Q: The target is a GIY-YIG domain-containing protein from the Bacteroidota/Chlorobiota group, and the binder is a 65-residue minibinder.
Target sequence: MKKFYVYILTNINKTVLYTGFTDDIVRRIQEHKDKKYEGFTNFYNVNRLVYFETHITVEYAMKRENQLKKWNRSWKNNLINKLNPDWKDLSENFNKKLTDLEFLELLFKNLNNPNRDSRLHGNEPEI
Starting binder sequence: MEISEMSDSQLVDFYGEAMGKYARGEDEKKAARDMNEVERVVRKRRKEEREREAKRNFASGKLLQ

Folding the sequences together gives this model.
Amino acid sequence: MKKFYVYILTNINKTVLYTGFTDDIVRRIQEHKDKKYEGFTNFYNVNRLVYFETHITVEYAMKRENQLKKWNRSWKNNLINKLNPDWKDLSENFNKKLTDLEFLELLFKNLNNPNRDSRLHGNEPEI
Amino acid sequence: MEISEMSDSQLVDFYGEAMGKYARGEDEKKAARDMNEVERVVRKRRKEEREREAKRNFASGKLLQ
Repeated sequence: MKKFYVYILTNINKTVLYTGFTDDIVRRIQEHKDKKYEGFTNFYNVNRLVYFETHITVEYAMKRENQLKKWNRSWKNNLINKLNPDWKDLSENFNKKLTDLEFLELLFKNLNNPNRDSRLHGNEPEI
Repeated sequence: MEISEMSDSQLVDFYGEAMGKYARGEDEKKAARDMNEVERVVRKRRKEEREREAKRNFASGKLLQ
């Protein structure tokens, strides 16, 4: 089964954002961290994963990537802040042998929902 | 299809879609509930996997390290 990811990377100082898409987020981020790509992201060490979203087709992922590339910084910041207000590197502890369940567990540890009530800490949502 | 019936790969896809909806403010309450349910299902499956692995290692004489 094929998944498509649209993602946002930043540098350590959070001054630069890069938008991309991939069908293998774990491999792609590792390649960025290993500096396997020449150009902008390698030169400025833009390799910290701060946001991603999943799409079922390449067409939707490409359309979304193009949209995000055109967004101003404030809109991208708002998107990131919704689930990752501390701008944690979501790819910390990625490796190529992660199972799907292990991948999801890493996400649960790193993502925060600032409007979340007690339902993310235990029980069913109220109302 | 109930979230509890999804394959592990389907859970990744579904969670990623729910994350996107939550971040965009699309049906935010439902998106948050869906994310919570995926988390519950995943934690249960991971617990069961760890239990099966421990049992298999014990039966094979492997040391737990």
Everything here is computed, not measured: the structures are predicted, and whether a mutation counts as helpful or harmful for binding is judged from the interfaces in those predictions. With the starting binder as the parent, what does R50→E do, near the end of the binder's second helix?

A: R50 forms a salt bridge with E105 of the target, so the mutation swaps a positive charge for a negative one beside an acidic residue. It is nonetheless predicted to be harmless, and the parent stays as it was. E50 has no lasting contact with the target in the model. Probably the lost salt bridge lies at the edge of the interface and contributes little.

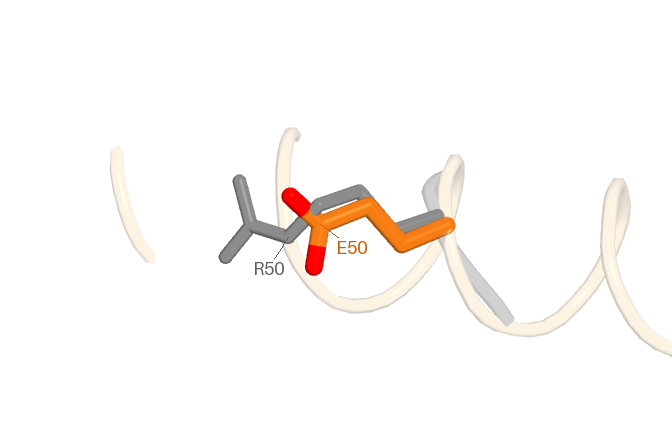
R50→E in close-up, old side chain gray and new one orange; no target residue, which would be blue, is close enough to be drawn. In every panel, a dashed line is a polar contact in that particular model; the text goes by what most predictions agree on, which may be fewer bonds.

Q: Next is S9→D, in the binder's first helix. What does S9 do in the parent?

A: Its backbone hydrogen-bonds to the target's D100, while its side chain has no listed contact. Changing it to aspartate is predicted to be harmless, so the parent is kept. The backbone hydrogen bond survives, but D9 now puts a negative charge close to that of D100. Elsewhere, the binder's N36 gains a hydrogen bond to the target's N113. The new contact may offset the repulsion, though the model can't separate the two effects.

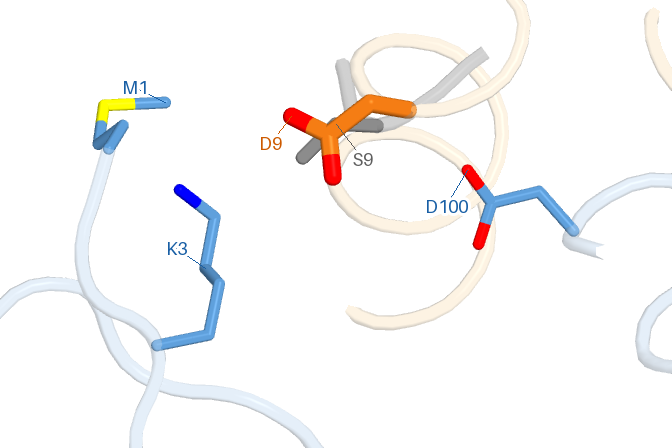
S9→D in close-up, with M1, K3 and D100 of the target.

Q: What about the neighbouring residue, Q10→I?

A: Q10 has no steady contact with the target. Replacing it with isoleucine is predicted to be harmless too, and the parent doesn't change. I10 also makes no steady contact. The binder's N36 picks up hydrogen bonds to the target's N113 and to the backbone of P114, yet the prediction is no better for them. A greasy side chain likely gains little where it has no target surface to cover.

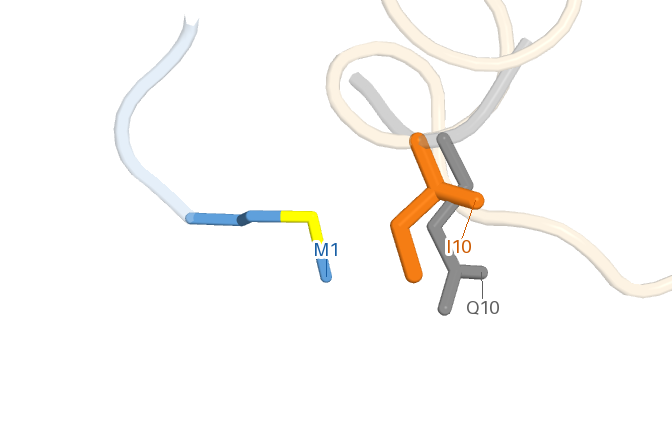
Q10→I in close-up, with M1 of the target.

Q: Back at position 9, the mutation is now S9→R. The parent still has serine there, with its backbone hydrogen bond to the target's D100. What happens?

A: This one is predicted to be very helpful, and the mutant becomes the new parent. R9 keeps the backbone hydrogen bond, lies against D100, and forms salt bridges with the target's D24 and D100. Nearby, the binder's V12 now touches the target's Y5, and D13 hydrogen-bonds to Y5 and, through its backbone, to T54. The likely reason is charge: a long, positive side chain suits this acidic patch.

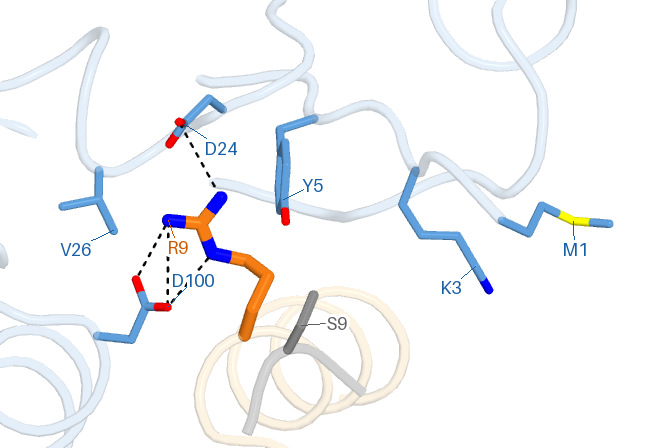
S9→R in close-up, with M1, K3, Y5, D24, V26 and D100 of the target.

Q: With R9 in place, consider R24→E, at the far end of the first helix. What does R24 touch?

A: R24 sits between opposites: it forms a salt bridge with the target's E53, but it also lies against the target's R64, a like charge. The mutation to glutamate is predicted to be very harmful, and the parent is retained. E24 does form a salt bridge with R64, so the model shows a gain as well as a loss. A plausible reason is that a negative charge is poorly placed near E53, though the contacts alone don't account for so large a drop.

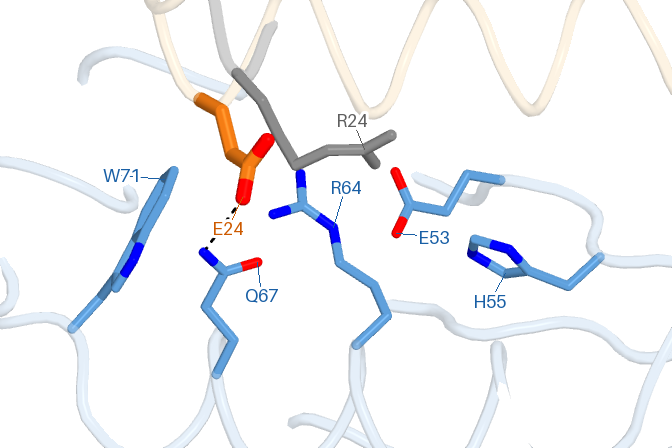
R24→E in close-up, with E53, H55, R64, Q67 and W71 of the target.

Q: Next door is A23→E. What surrounds A23?

A: The small alanine rests against the target's Y51 and L79. Glutamate here is predicted to be very harmful, and the parent carries on unchanged. The mutant's placement on the target is no longer predicted with confidence, so its contacts can't be read reliably. The likely problem is a bulkier, charged side chain where the parent has a small, nonpolar one against an aromatic ring and a leucine.

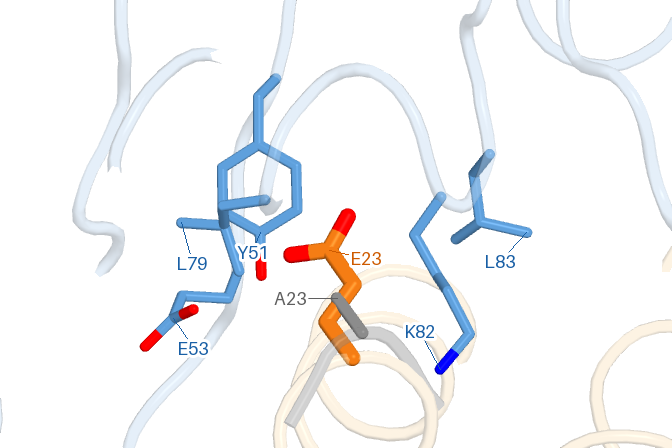
A23→E, laid onto the parent's pose, with Y51, E53, L79, K82 and L83 of the target.

Q: R9→K keeps the positive charge at position 9. How does lysine compare with the parent's arginine?

A: The parent's R9 has salt bridges to the target's D24 and D100, plus its backbone hydrogen bond to D100. Lysine is predicted to be harmful, so arginine stays. K9 retains only the backbone hydrogen bond, and the binder's V12 loses its contact with the target's Y5. It seems that positive charge isn't enough by itself; the side chain also has to engage the aspartates, which lysine doesn't do in this model.

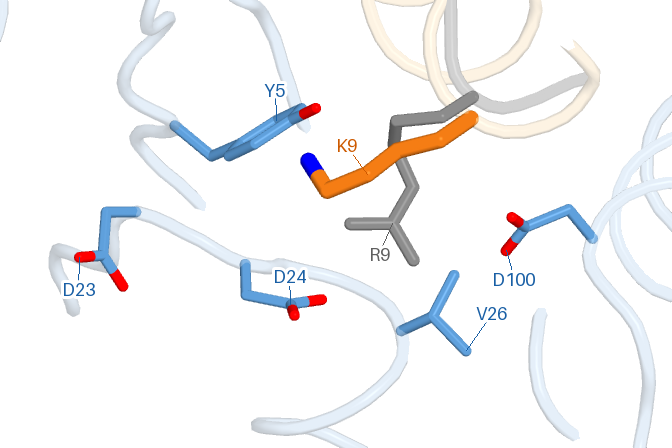
R9→K in close-up, with Y5, D23, D24, V26 and D100 of the target.

Q: One helical turn along, the mutation is D13→F. What would phenylalanine replace?

A: D13 touches the target's K3, hydrogen-bonds to Y5, and makes a backbone hydrogen bond to T54. Phenylalanine is predicted to be helpful, and this mutant becomes the parent. F13 lies against K3, Y5 and T54 and keeps the backbone hydrogen bond. There are costs: the salt bridges from the binder's R9 to D24 and from its E17 to K3 disappear, although E17 gains a backbone hydrogen bond to T54. The broad contact of an aromatic ring, including with Y5, probably outweighs those losses.

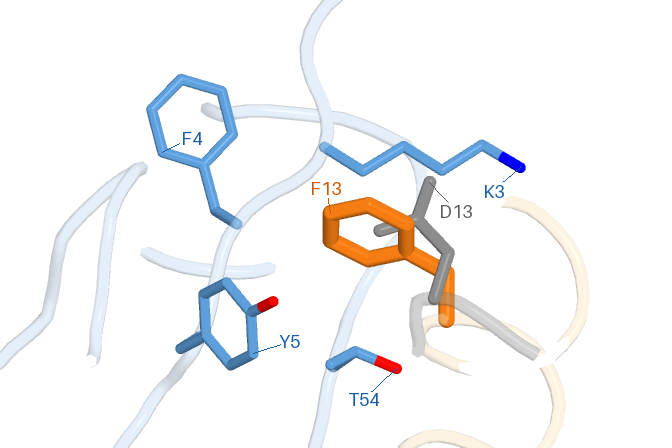
D13→F in close-up, with K3, F4, Y5 and T54 of the target.

Q: From this new parent, what does Y22→E do?

A: Y22, in the first helix, covers the target's K82, L83 and P114. Its replacement by glutamate is predicted to be very harmful, and the parent holds. As with A23→E, the model no longer settles on a trustworthy placement, so no new contacts can be claimed. Glutamate could in principle attract K82, but it can't replace the tyrosine ring's cover over leucine and proline, which is the likely loss.

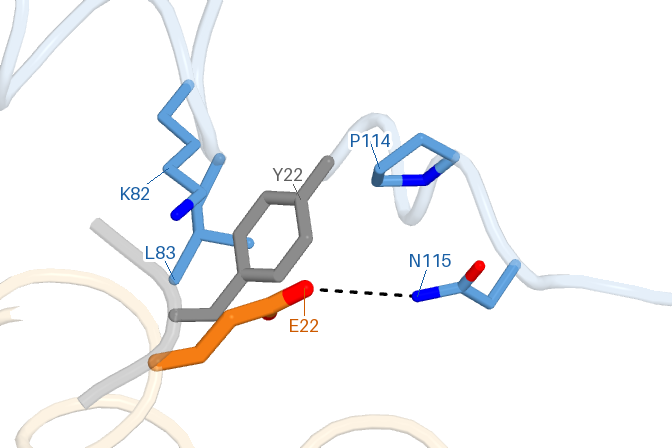
Y22→E in close-up, with K82, L83, P114 and N115 of the target.

Q: Position 24 comes up again, this time as R24→Q. What is R24 doing in the current parent?

A: It still lies against the target's R64, like charge beside like charge, but its salt bridge with E53 is no longer present. Glutamine is predicted to be harmless, and the parent keeps its arginine. Q24 hydrogen-bonds to R64 instead. An uncharged polar side chain probably trades some contact for less repulsion. Taken with R24→E, this suggests the position can do without a positive charge but doesn't suit a negative one.

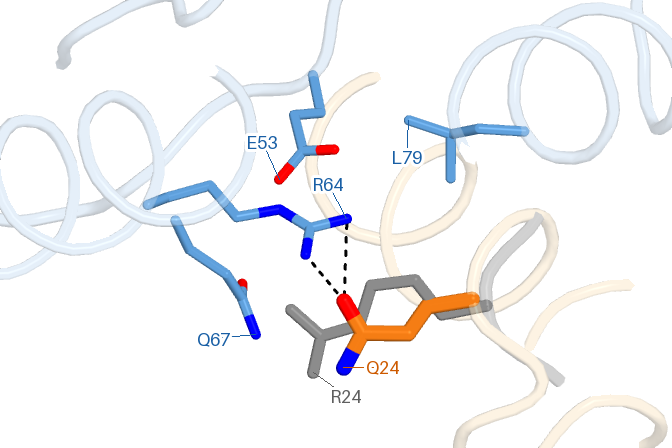
R24→Q in close-up, with E53, R64, Q67 and L79 of the target.

Q: What about L11→N, whose side chain is at the margin of the interface?

A: L11 makes only slight contact with the target's L104. Asparagine is predicted to be harmful, so the parent remains in place. N11 grazes L104 just as lightly, but the binder's R9 loses its backbone hydrogen bond to D100. The direct contacts at position 11 don't explain the result. Perhaps the polar side chain disturbs the helix's fit indirectly.

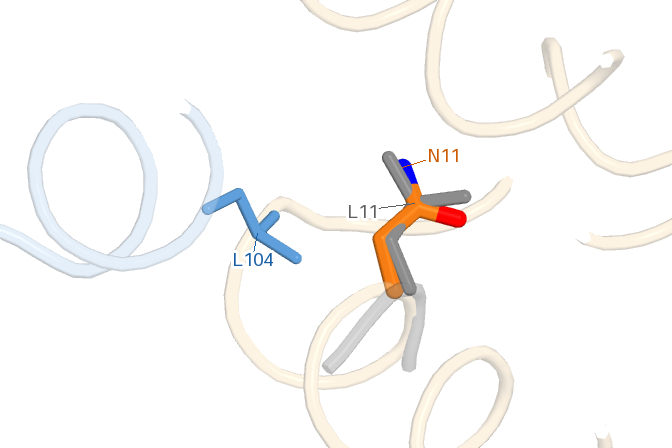
L11→N in close-up, with L104 of the target.

Q: In the second helix, what does R33→T change?

A: R33 has no steady contact with the target, and T33 manages only a faint one with N115. The mutation is predicted to be harmless, and the parent is unaltered. Losing a charge that engages nothing on the target probably costs little here.

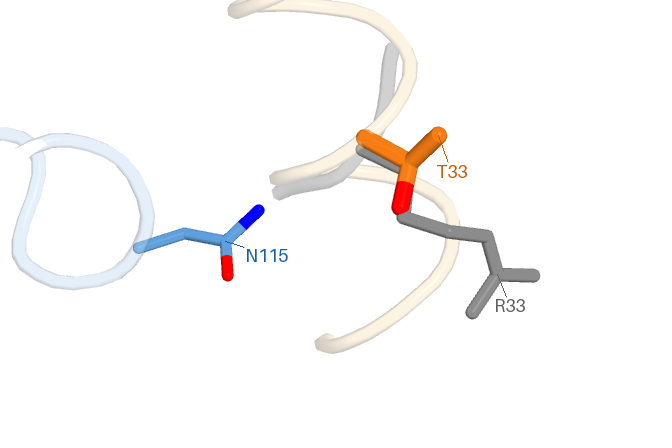
R33→T in close-up, with N115 of the target.

Q: Now F13→R. The parent's F13 covers the target's K3, Y5 and T54 and has a backbone hydrogen bond to T54. Does arginine work there?

A: It is predicted to be harmful, and phenylalanine stays. R13 reaches the target's M1, K3 and I56 and keeps the backbone hydrogen bond, but it no longer touches Y5. Around it, the binder's R9 loses its backbone hydrogen bond to D100 and ends up near K3, while V12 now touches K3. The simplest reading is that another positive charge fits badly beside K3, and the aromatic contact with Y5 is lost as well.

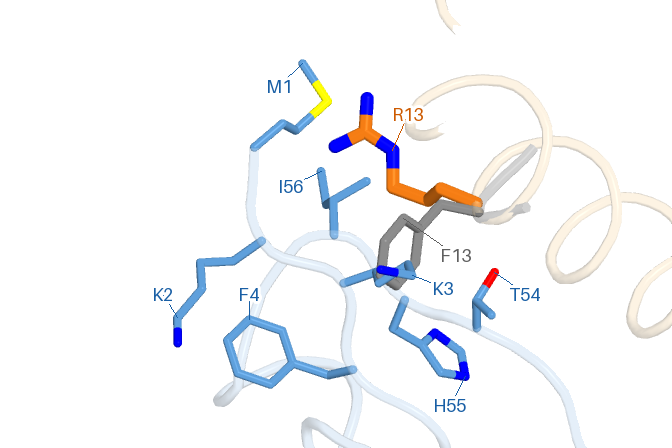
F13→R in close-up, with M1, K2, K3, F4, T54, H55 and I56 of the target.

Q: Position 9 has one more mutation, R9→M, which removes the charge but keeps a long side chain. What follows?

A: In the parent, R9 has a salt bridge, side-chain contact and a backbone hydrogen bond, all with the target's D100. Methionine is predicted to be harmful, so the parent stands. M9 keeps just the backbone hydrogen bond. The binder's F13 moves off Y5 to touch H55 and I56, and V12 now meets K3. Length without charge probably offers little to an aspartate.

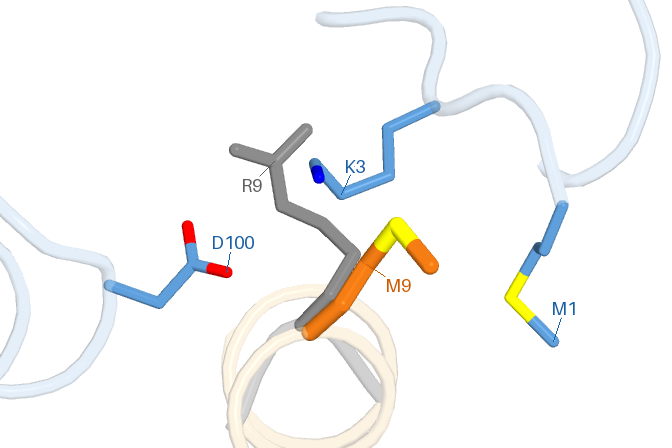
R9→M in close-up, with M1, K3 and D100 of the target.

Q: What does shortening an acidic side chain do, as in E17→D?

A: E17 contacts the target through a backbone hydrogen bond to T54. Aspartate is predicted to be harmless, and the parent isn't replaced. D17 makes the same backbone hydrogen bond, and the binder's N36 gains a hydrogen bond to the backbone of N115. Since the main contact doesn't come from the side chain, trimming it probably matters little.

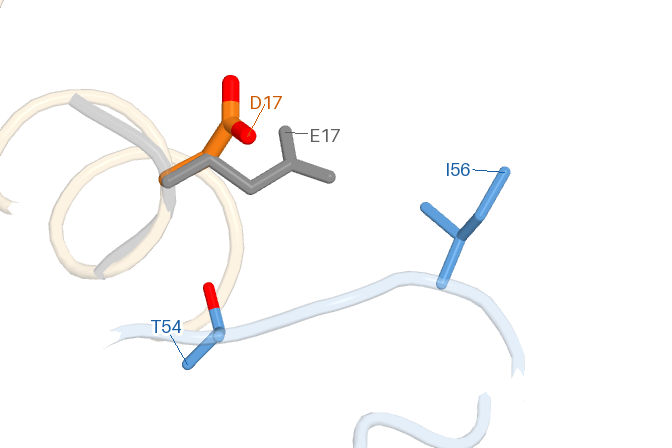
E17→D in close-up, with T54 and I56 of the target.

Q: And A32→L, in the second helix?

A: A32 rests against the target's P114. Leucine is predicted to be harmless, so the parent remains. L32 touches the same proline, and the binder's E39 newly contacts R116. The extra bulk seems to be tolerated without adding a clear benefit.

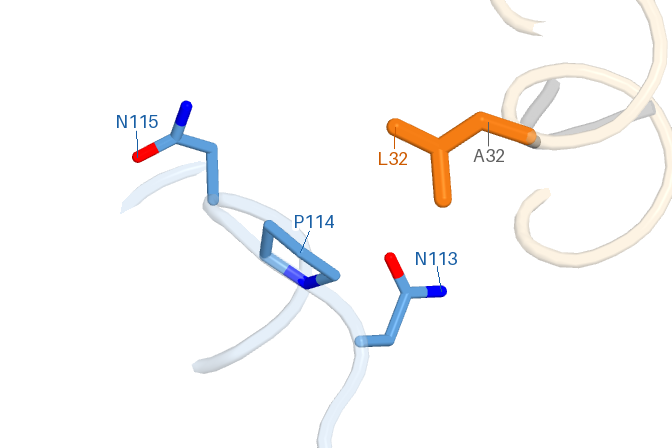
A32→L in close-up, with N113, P114 and N115 of the target.

Q: Which design is best overall, then?

A: The parent that came out of D13→F, which carries S9→R + D13→F relative to the start. It is predicted to be a far better binder than the starting design, with a confidently modelled interface.
Final binder sequence: MEISEMSDRQLVFFYGEAMGKYARGEDEKKAARDMNEVERVVRKRRKEEREREAKRNFASGKLLQ

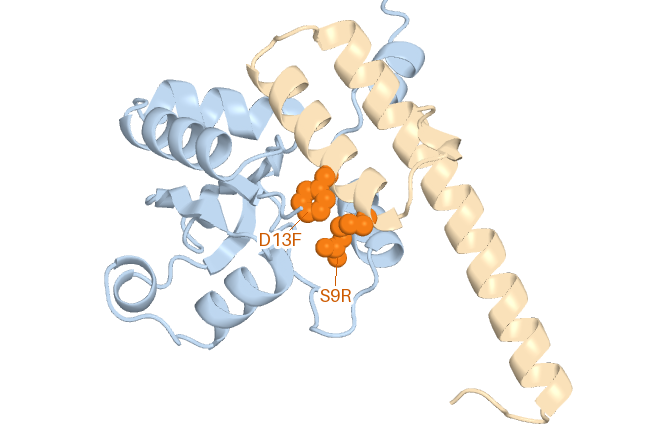
The whole final complex, target pale blue and binder pale orange, with the side chains that differ from the start as orange spheres.

Q: What does this target want from a binder?

A: The predictions favor a first helix with a different chemistry at each contact point. Position 9 wants arginine beside the target's D100; serine, aspartate, lysine and methionine all fare worse in the models. Position 13 favors an aromatic side chain against K3 and Y5, over either aspartate or arginine. Position 22 needs to keep its tyrosine over K82, L83 and P114, at least in preference to glutamate, and position 23 should stay small and nonpolar beside Y51 and L79. Position 24 accepts arginine or glutamine, but glutamate is best avoided near E53. Leucine is preferred to asparagine at position 11, for reasons the contacts leave unclear.

Other contacts in the final model were never tested by mutation. The binder's V12, Y15, M19 and V42 cover a greasy surface that includes the target's L101, L104 and F108, and R46 forms salt bridges with E102 and E105. Keeping them is sensible, but their importance is inferred. Positions 10, 17, 32 and 33 tolerate the changes tried, as does position 50 in the starting design, so they look like freer places to vary. The broader lesson is to match charge and shape locally: a salt bridge gained in a model, as with R24→E, doesn't guarantee a better predicted binder.